The target is the alanyl-tRNA synthetase domain protein from Anaplasma phagocytophilum.

Target sequence: MIFCNFCNDSELVKSKEVAISTTDGKRTTFIVGVGESAIKRIKATDIVKALQQIQGKGGGNASIARASLPSEYSAKAAEIIRQTVIDAIQNSGA

Starting binder, an 89-residue minibinder: MSEEEYKFILYEAIEMNAKEIVNPLKKNNSINVMVFLETKDDRVIHLLFEVRMKGDKIKIRVYDDKGNRLSSFKFSEEDKELLKKLAQQ

Co-folded model of the target and the binder:
């Protein structure tokens, strides 16, 4: 078992969002997970839906979703995911 | 943040999605894991884990959102065994 003081201190961290990607050189697949505390503000399907603007194909549910797209769009997809997560966090205080 | 702390964060992300990590890693020899940690003081810690398989070894590099390398390490034999068990559930 590995202890992480930052990760285990609930006073410091209130939510986690995860995006996993893999590529075979032609297509890149993103798998997006959203922790329970964040689901009220952002759903995994919302993040994957944002990838449709760059030919992302896929779906899922609020906790986990998947999208596939041509590998030349992998960097743009990562940027869209990052911005979508950041926007959701920033708008939660409005 | 220490190597052990980065490793724990990666493990939690893997545990959420173990089946979706092990098969692509074996097939394509690499995955990238983006993790966003929202702190209670409204900061977002963005980490990118580059996980690569070379032979029997699994190597990890950790980057921030600007591309700076924050850490690198390898999974131990115990880490690899745990990953396989999580993926088999």
């Amino acid at each position: 078992m590995i202890f992480c003081n930052f990760c285990n201190d609930s006073e410091l961290v209130k939510s986690k969002e995860v995006a996993i990607s893999t590529t075979d050189g032609k297509r890149t697949t993103f798998i997006v997970g959203v922790g329970e505390s964040a689901i009220k503000r952002i759903k995994a399907t919302d993040i994957v839906k944002a990838l449709q603007q760059i030919q992302g194909k896929g779906g899922g549910n609020a906790s986990i979703a998947r999208a596939s797209l041509p590998s030349e769009y992998s960097a743009k997809a990562a940027e869209i995911i990052r911005q979508t997560v950041i926007d959701a966090i920033q708008n939660s205080g409005a | 943040m220490s190597e052990e702390e980065y490793k724990f964060i990666l493990y939690e992300a893997i545990e959420m999605n173990a089946k979706e990590i092990v098969n692509p890693l074996k097939k394509n020899n690499s995955i990238n894991v983006m993790v966003f940690l929202e702190t209670k003081d409204d900061r977002v810690i963005h980490l990118l884990f580059e996980v690569r398989m070379k032979g029997d070894k699994i190597k990890i590099r950790v980057y921030d959102d600007k591309g700076n390398r924050l850490s690198s390490f390898k999974f131990s034999e115990e880490d690899k065994e745990l990953l396989k068990k999580l993926a088999q559930q």

All structures and binding outcomes here come from computation, not experiment.

Trial 1 puts K40N into a binder loop and is predicted to be neutral. Asparagine keeps the backbone hydrogen bond with target L12 but trades lysine's packing against target E11 and K14 for hydrogen bonds to the backbone of E11 and L12. These changes may cancel out. The starting design remains the parent, the best design so far.

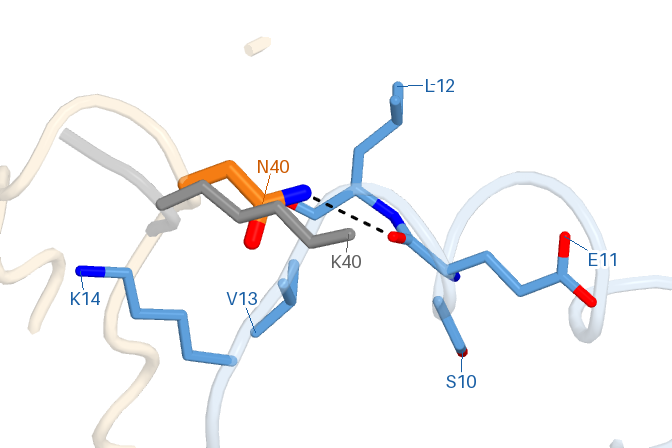
K40N beside target E11, L12 and K14, with the old side chain gray, the new one orange and target residues blue. In every panel, a dashed line is a polar contact in that particular model; a bond that most other predictions lack is treated as absent in the text.

Trial 2, D65N, is also computed to be neutral and is set aside. The loop aspartate has no consistent contact with the target, and asparagine only grazes target R82, so there seems little to gain or lose.

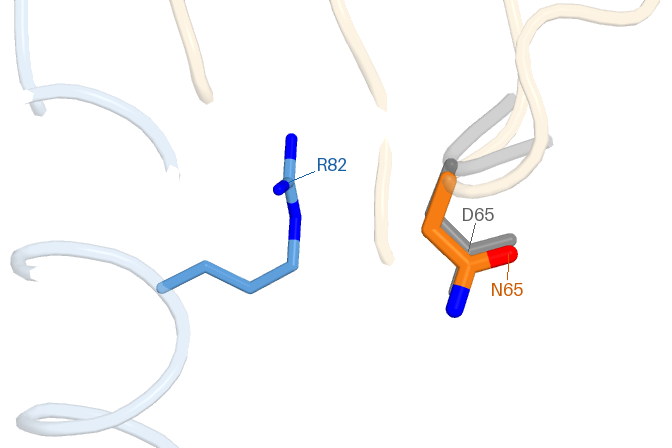
D65N near target R82.

In trial 3, N17F+H46E is predicted to be beneficial and becomes the parent. The loop asparagine rests against target I20 alone, whereas phenylalanine covers a nonpolar patch of target V18, I20, G33 and I64. On the binder's second strand, glutamate keeps histidine's packing against target R82 and adds a salt bridge to it. Either could help, and the trial does not separate them.

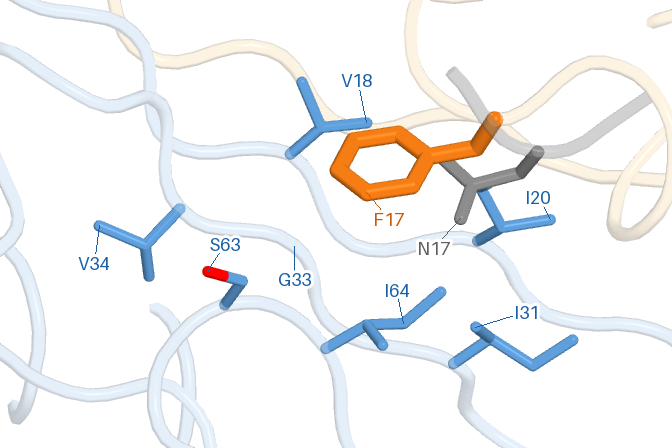
N17F with target V18, I20, G33 and I64.

Trial 4 reverses a charge with E46R, and the predicted effect is neutral. Arginine still lies against target R82 but cannot form the salt bridge, which suggests that the charge pair is dispensable. The parent keeps E46.

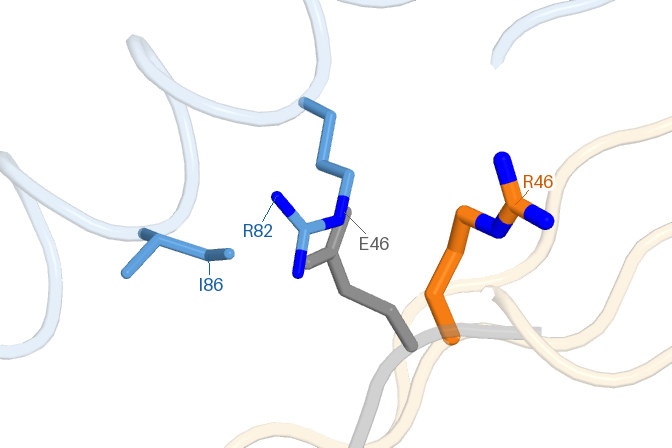
E46R beside target R82 and I86.

For trial 5, F17L+D65E is computed to be neutral, leaving the parent unchanged. Leucine holds on to target V18, I20 and I64 and exchanges G33 for I31, apparently covering the patch about as well as the ring. At binder position 65, only a faint contact with target R82 disappears.

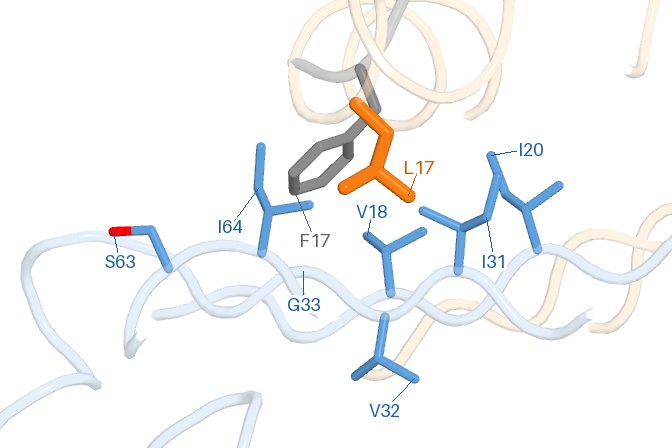
F17L among target V18, I20, I31 and I64.

Trial 6 introduces E4G in the binder's first helix, a substitution predicted to be neutral and not retained. Neither residue engages the target steadily, and glycine's usual cost to a helix does not show in the result.

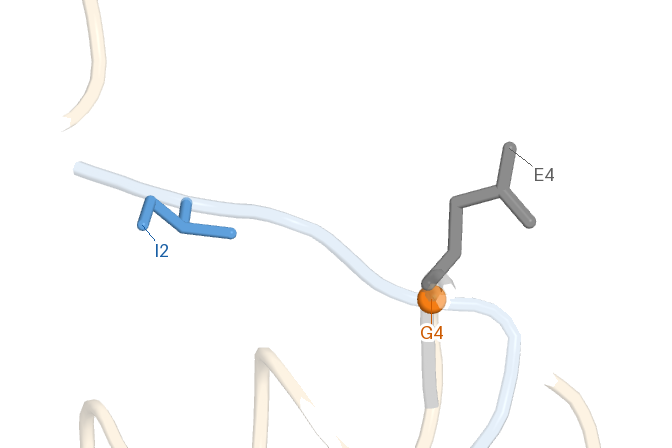
E4G near target I2.

F36Q, in trial 7, is computed to be unfavorable and is dropped. From the binder's first strand, phenylalanine packs against target E17, R82 and V85. Glutamine preserves the backbone pairing with E17 and adds a hydrogen bond to the backbone of R82, but packs only against V85. The new bond probably cannot replace a broad ring lying across the carbon-rich parts of these side chains.

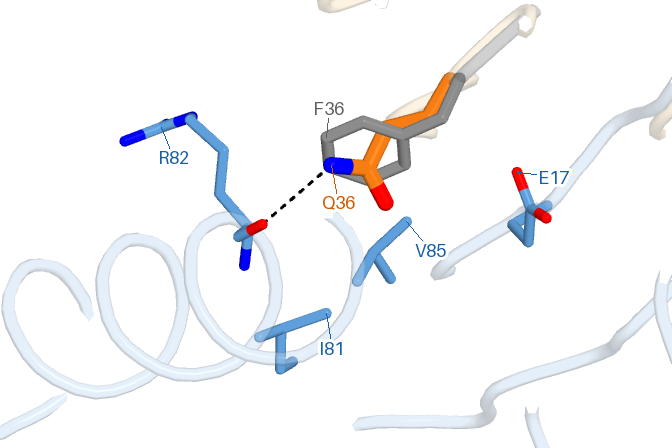
F36Q with target E17, I81, R82 and V85.

Trial 8 combines F8M+E46D, with a neutral prediction, and neither is kept. In the binder's first helix, methionine rests on target F3, where phenylalanine only brushed target I2 and C7. Aspartate, though shorter than glutamate, retains both the packing and the salt bridge with target R82.

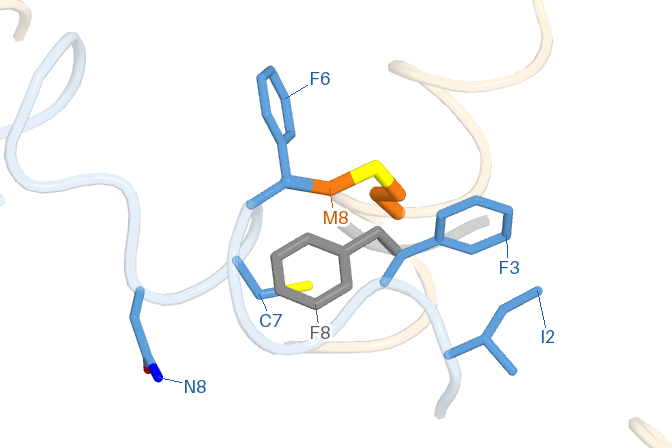
F8M near target I2, F3 and C7.

Trial 9 tests F17L alone, and it is predicted to be neutral. Here leucine contacts target I20, I31 and I64 and gives up V18 and G33, while binder M16 picks up target V18 and V34. An aromatic ring therefore seems optional, though the parent keeps F17.

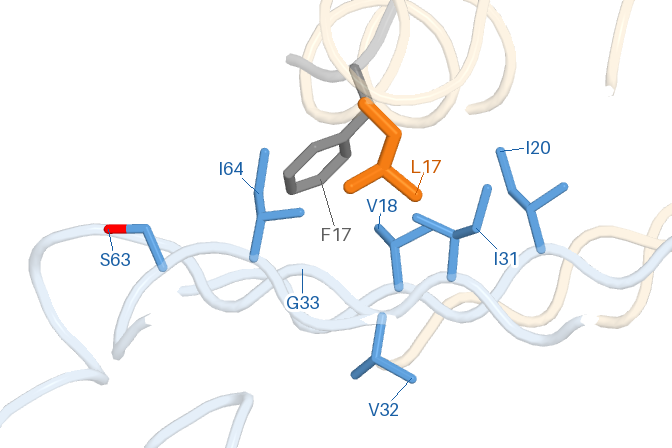
F17L with target V18, I20, I31, G33 and I64.

In trial 10, E4Q+M34P is predicted to be strongly deleterious and is discarded. Binder position 4 has no steady contact before or after. Proline, in the first strand, keeps its packing and a backbone hydrogen bond with target A19 but loses target A78, and binder N28 and S30 lose hydrogen bonds to target T22. Proline is the likelier cause, although it is not tested alone: its constrained backbone and missing amide hydrogen suit strand pairing poorly.

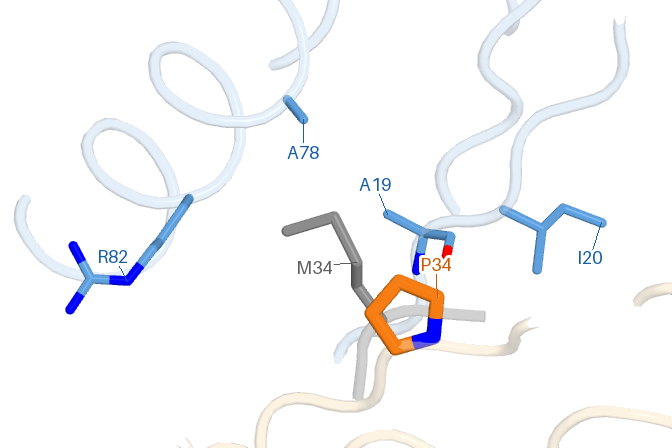
M34P beside target A19, I20 and A78.

Trial 11, F17L+E20D, is computed to be neutral, so the parent stands. Leucine again settles on target I20, I31 and I64. In the binder's second helix, aspartate keeps the contact with target I31 and forms a salt bridge with target R66 that this parent lacks, without an evident net gain.

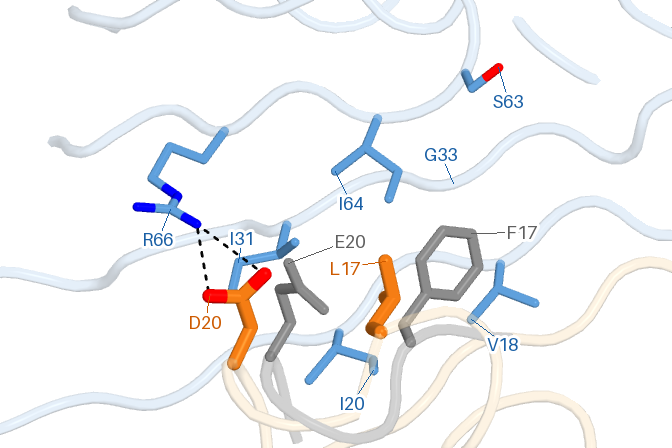
F17L+E20D with target I20, I31, I64 and R66.

The prediction for trial 12, I31V+M34L, is likewise neutral, and the pair is not adopted. Binder position 31 only skims the target with either side chain. Leucine at 34 loses target A78 but keeps the backbone bond and packing with target A19. This suggests that losing A78 does not by itself explain trial 10.

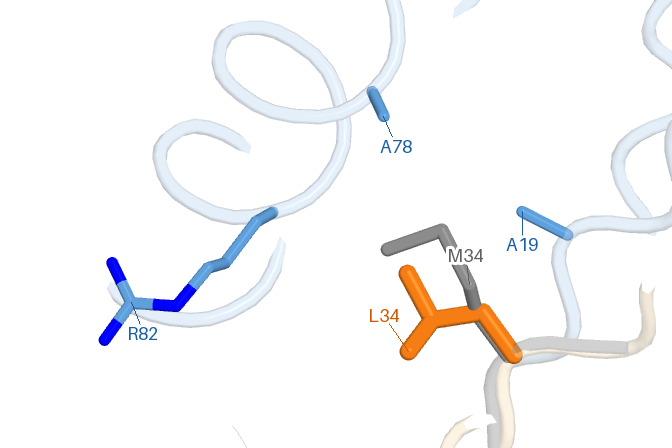
M34L with target A19, A78 and R82.

Trial 13 makes T39M, which is computed to be favorable and joins the parent. Threonine, at the end of the binder's first strand, hardly reaches target L12 and K14. Methionine packs against target L12 and V13, and binder F36, E38 and K40 gain contacts too, although binder L37 loses V13. A longer nonpolar side chain plausibly fits this hydrophobic stretch of target loop better.

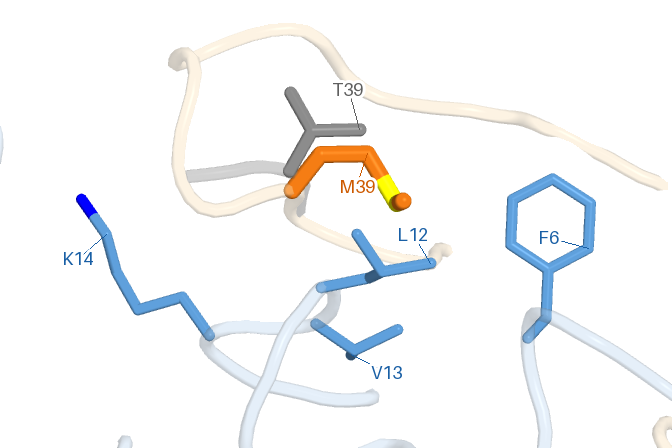
T39M beside target L12, V13 and K14.

In trial 14, N28H+M39T is predicted to be deleterious and is rejected. Histidine sits against target T22 and D24 without asparagine's hydrogen bonds to T22 and the T23 backbone, and binder S30 also loses its bond to T22. Threonine gives up the packing on target L12 and V13. Undoing the previous gain could suffice to explain the decline, so histidine's share is uncertain.

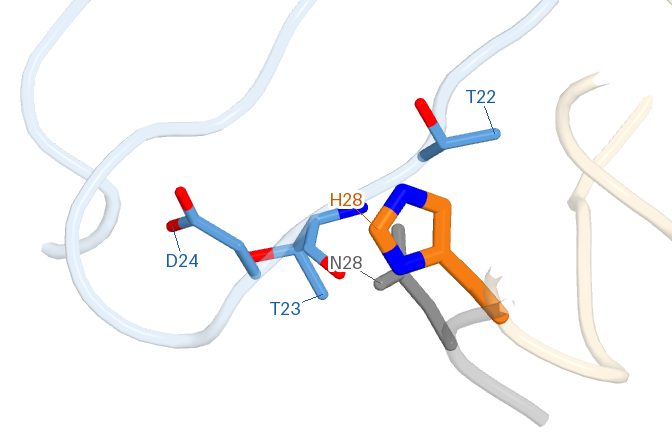
N28H with target T22, T23 and D24.

V44R, in trial 15, is predicted to be beneficial and is carried forward. Like valine, this second-strand arginine packs against target I89, but it also brings a positive charge near target R41, which would ordinarily repel it. Elsewhere, binder F8 and E12 gain contact with target V13, and E12 gains a backbone hydrogen bond with target K16, while binder M34 and E38 lose some packing. The local contacts do not explain the improvement.

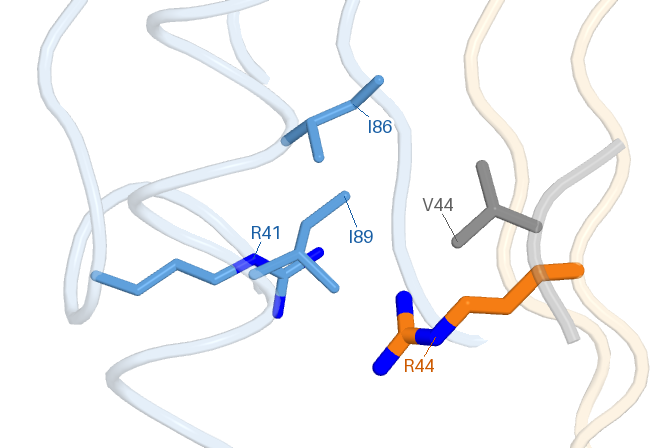
V44R near target R41, I86 and I89.

Trial 16, F17I, is computed to be unfavorable, and the parent retains phenylalanine. Isoleucine keeps target I20, I31 and I64 but loses V18, V32 and G33. Leucine is tolerated with those same contacts in an earlier parent, so reduced coverage is an incomplete explanation. Isoleucine's branching next to the backbone may fit this loop less well.

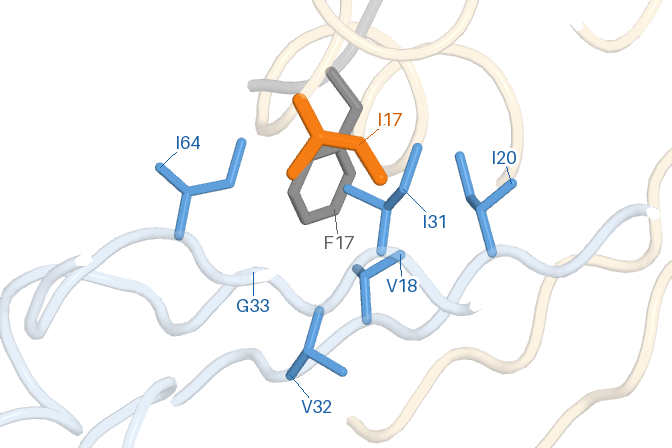
F17I among target V18, I20, I31, V32, G33 and I64.

Trial 17 pairs P24W+N29R, which is computed to be favorable and becomes the parent. In the binder's second helix, proline touches only target T22, whereas tryptophan spreads over target I20, S21, T22, T29 and I31. Loop position 29 has no steady contact with either residue, and the contacts that binder F8 and E12 gained in trial 15 disappear. The broad indole surface, perhaps with relief from a helical proline, is the likelier source of the gain, but neither substitution is tested alone.

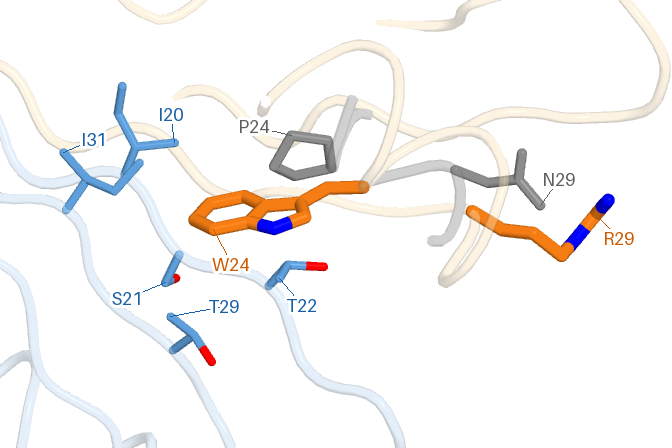
P24W+N29R with target I20, S21, T22, T29 and I31.

The best design overall carries N17F+P24W+N29R+T39M+V44R+H46E. It is computed to be far more favorable than the start, and its interface is predicted with confidence.

Final binder: MSEEEYKFILYEAIEMFAKEIVNWLKKNRSINVMVFLEMKDDRRIELLFEVRMKGDKIKIRVYDDKGNRLSSFKFSEEDKELLKKLAQQ

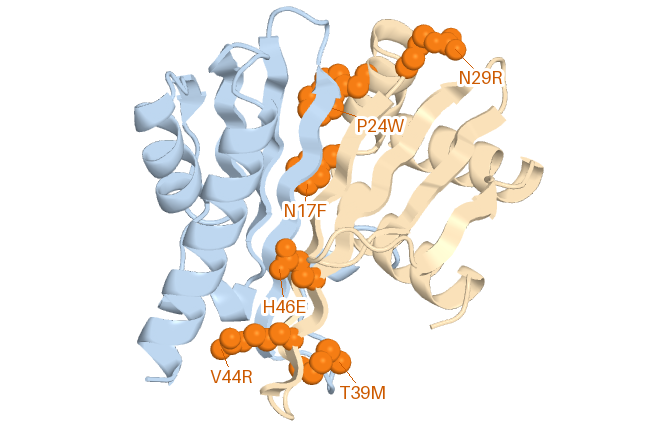
The final complex, with the target pale blue, the binder pale orange and side chains that differ from the start as orange spheres.

The predictions favor a binder built around a strand that pairs with the target's backbone, with binder positions 32, 34, 36, 38 and 40 meeting target S21, A19, E17, K14/S15 and L12. Along this stretch, they prefer phenylalanine to glutamine at 36 and methionine to threonine at 39, and accept methionine or leucine at 34. Beside it, they favor hydrophobic cover for target I20, I31 and I64: phenylalanine or leucine at binder position 17, and probably tryptophan at 24. Arginine is preferred to valine at binder position 44, for unclear reasons.

Polar contacts border this modelled core. Binder N28 and S30 hydrogen-bond to target T22 and are reasonable to preserve, as are the untested salt bridges from binder E12 to target K16, E38 to target K14 and R41, and D42 to target K14. Binder position 46 tolerates either charge against target R82, and positions 4, 8, 40 and 65 appear indifferent to the substitutions tried. The predictions argue against proline in the pairing strand, isoleucine at binder position 17, and exchanging broad nonpolar packing for a smaller polar side chain.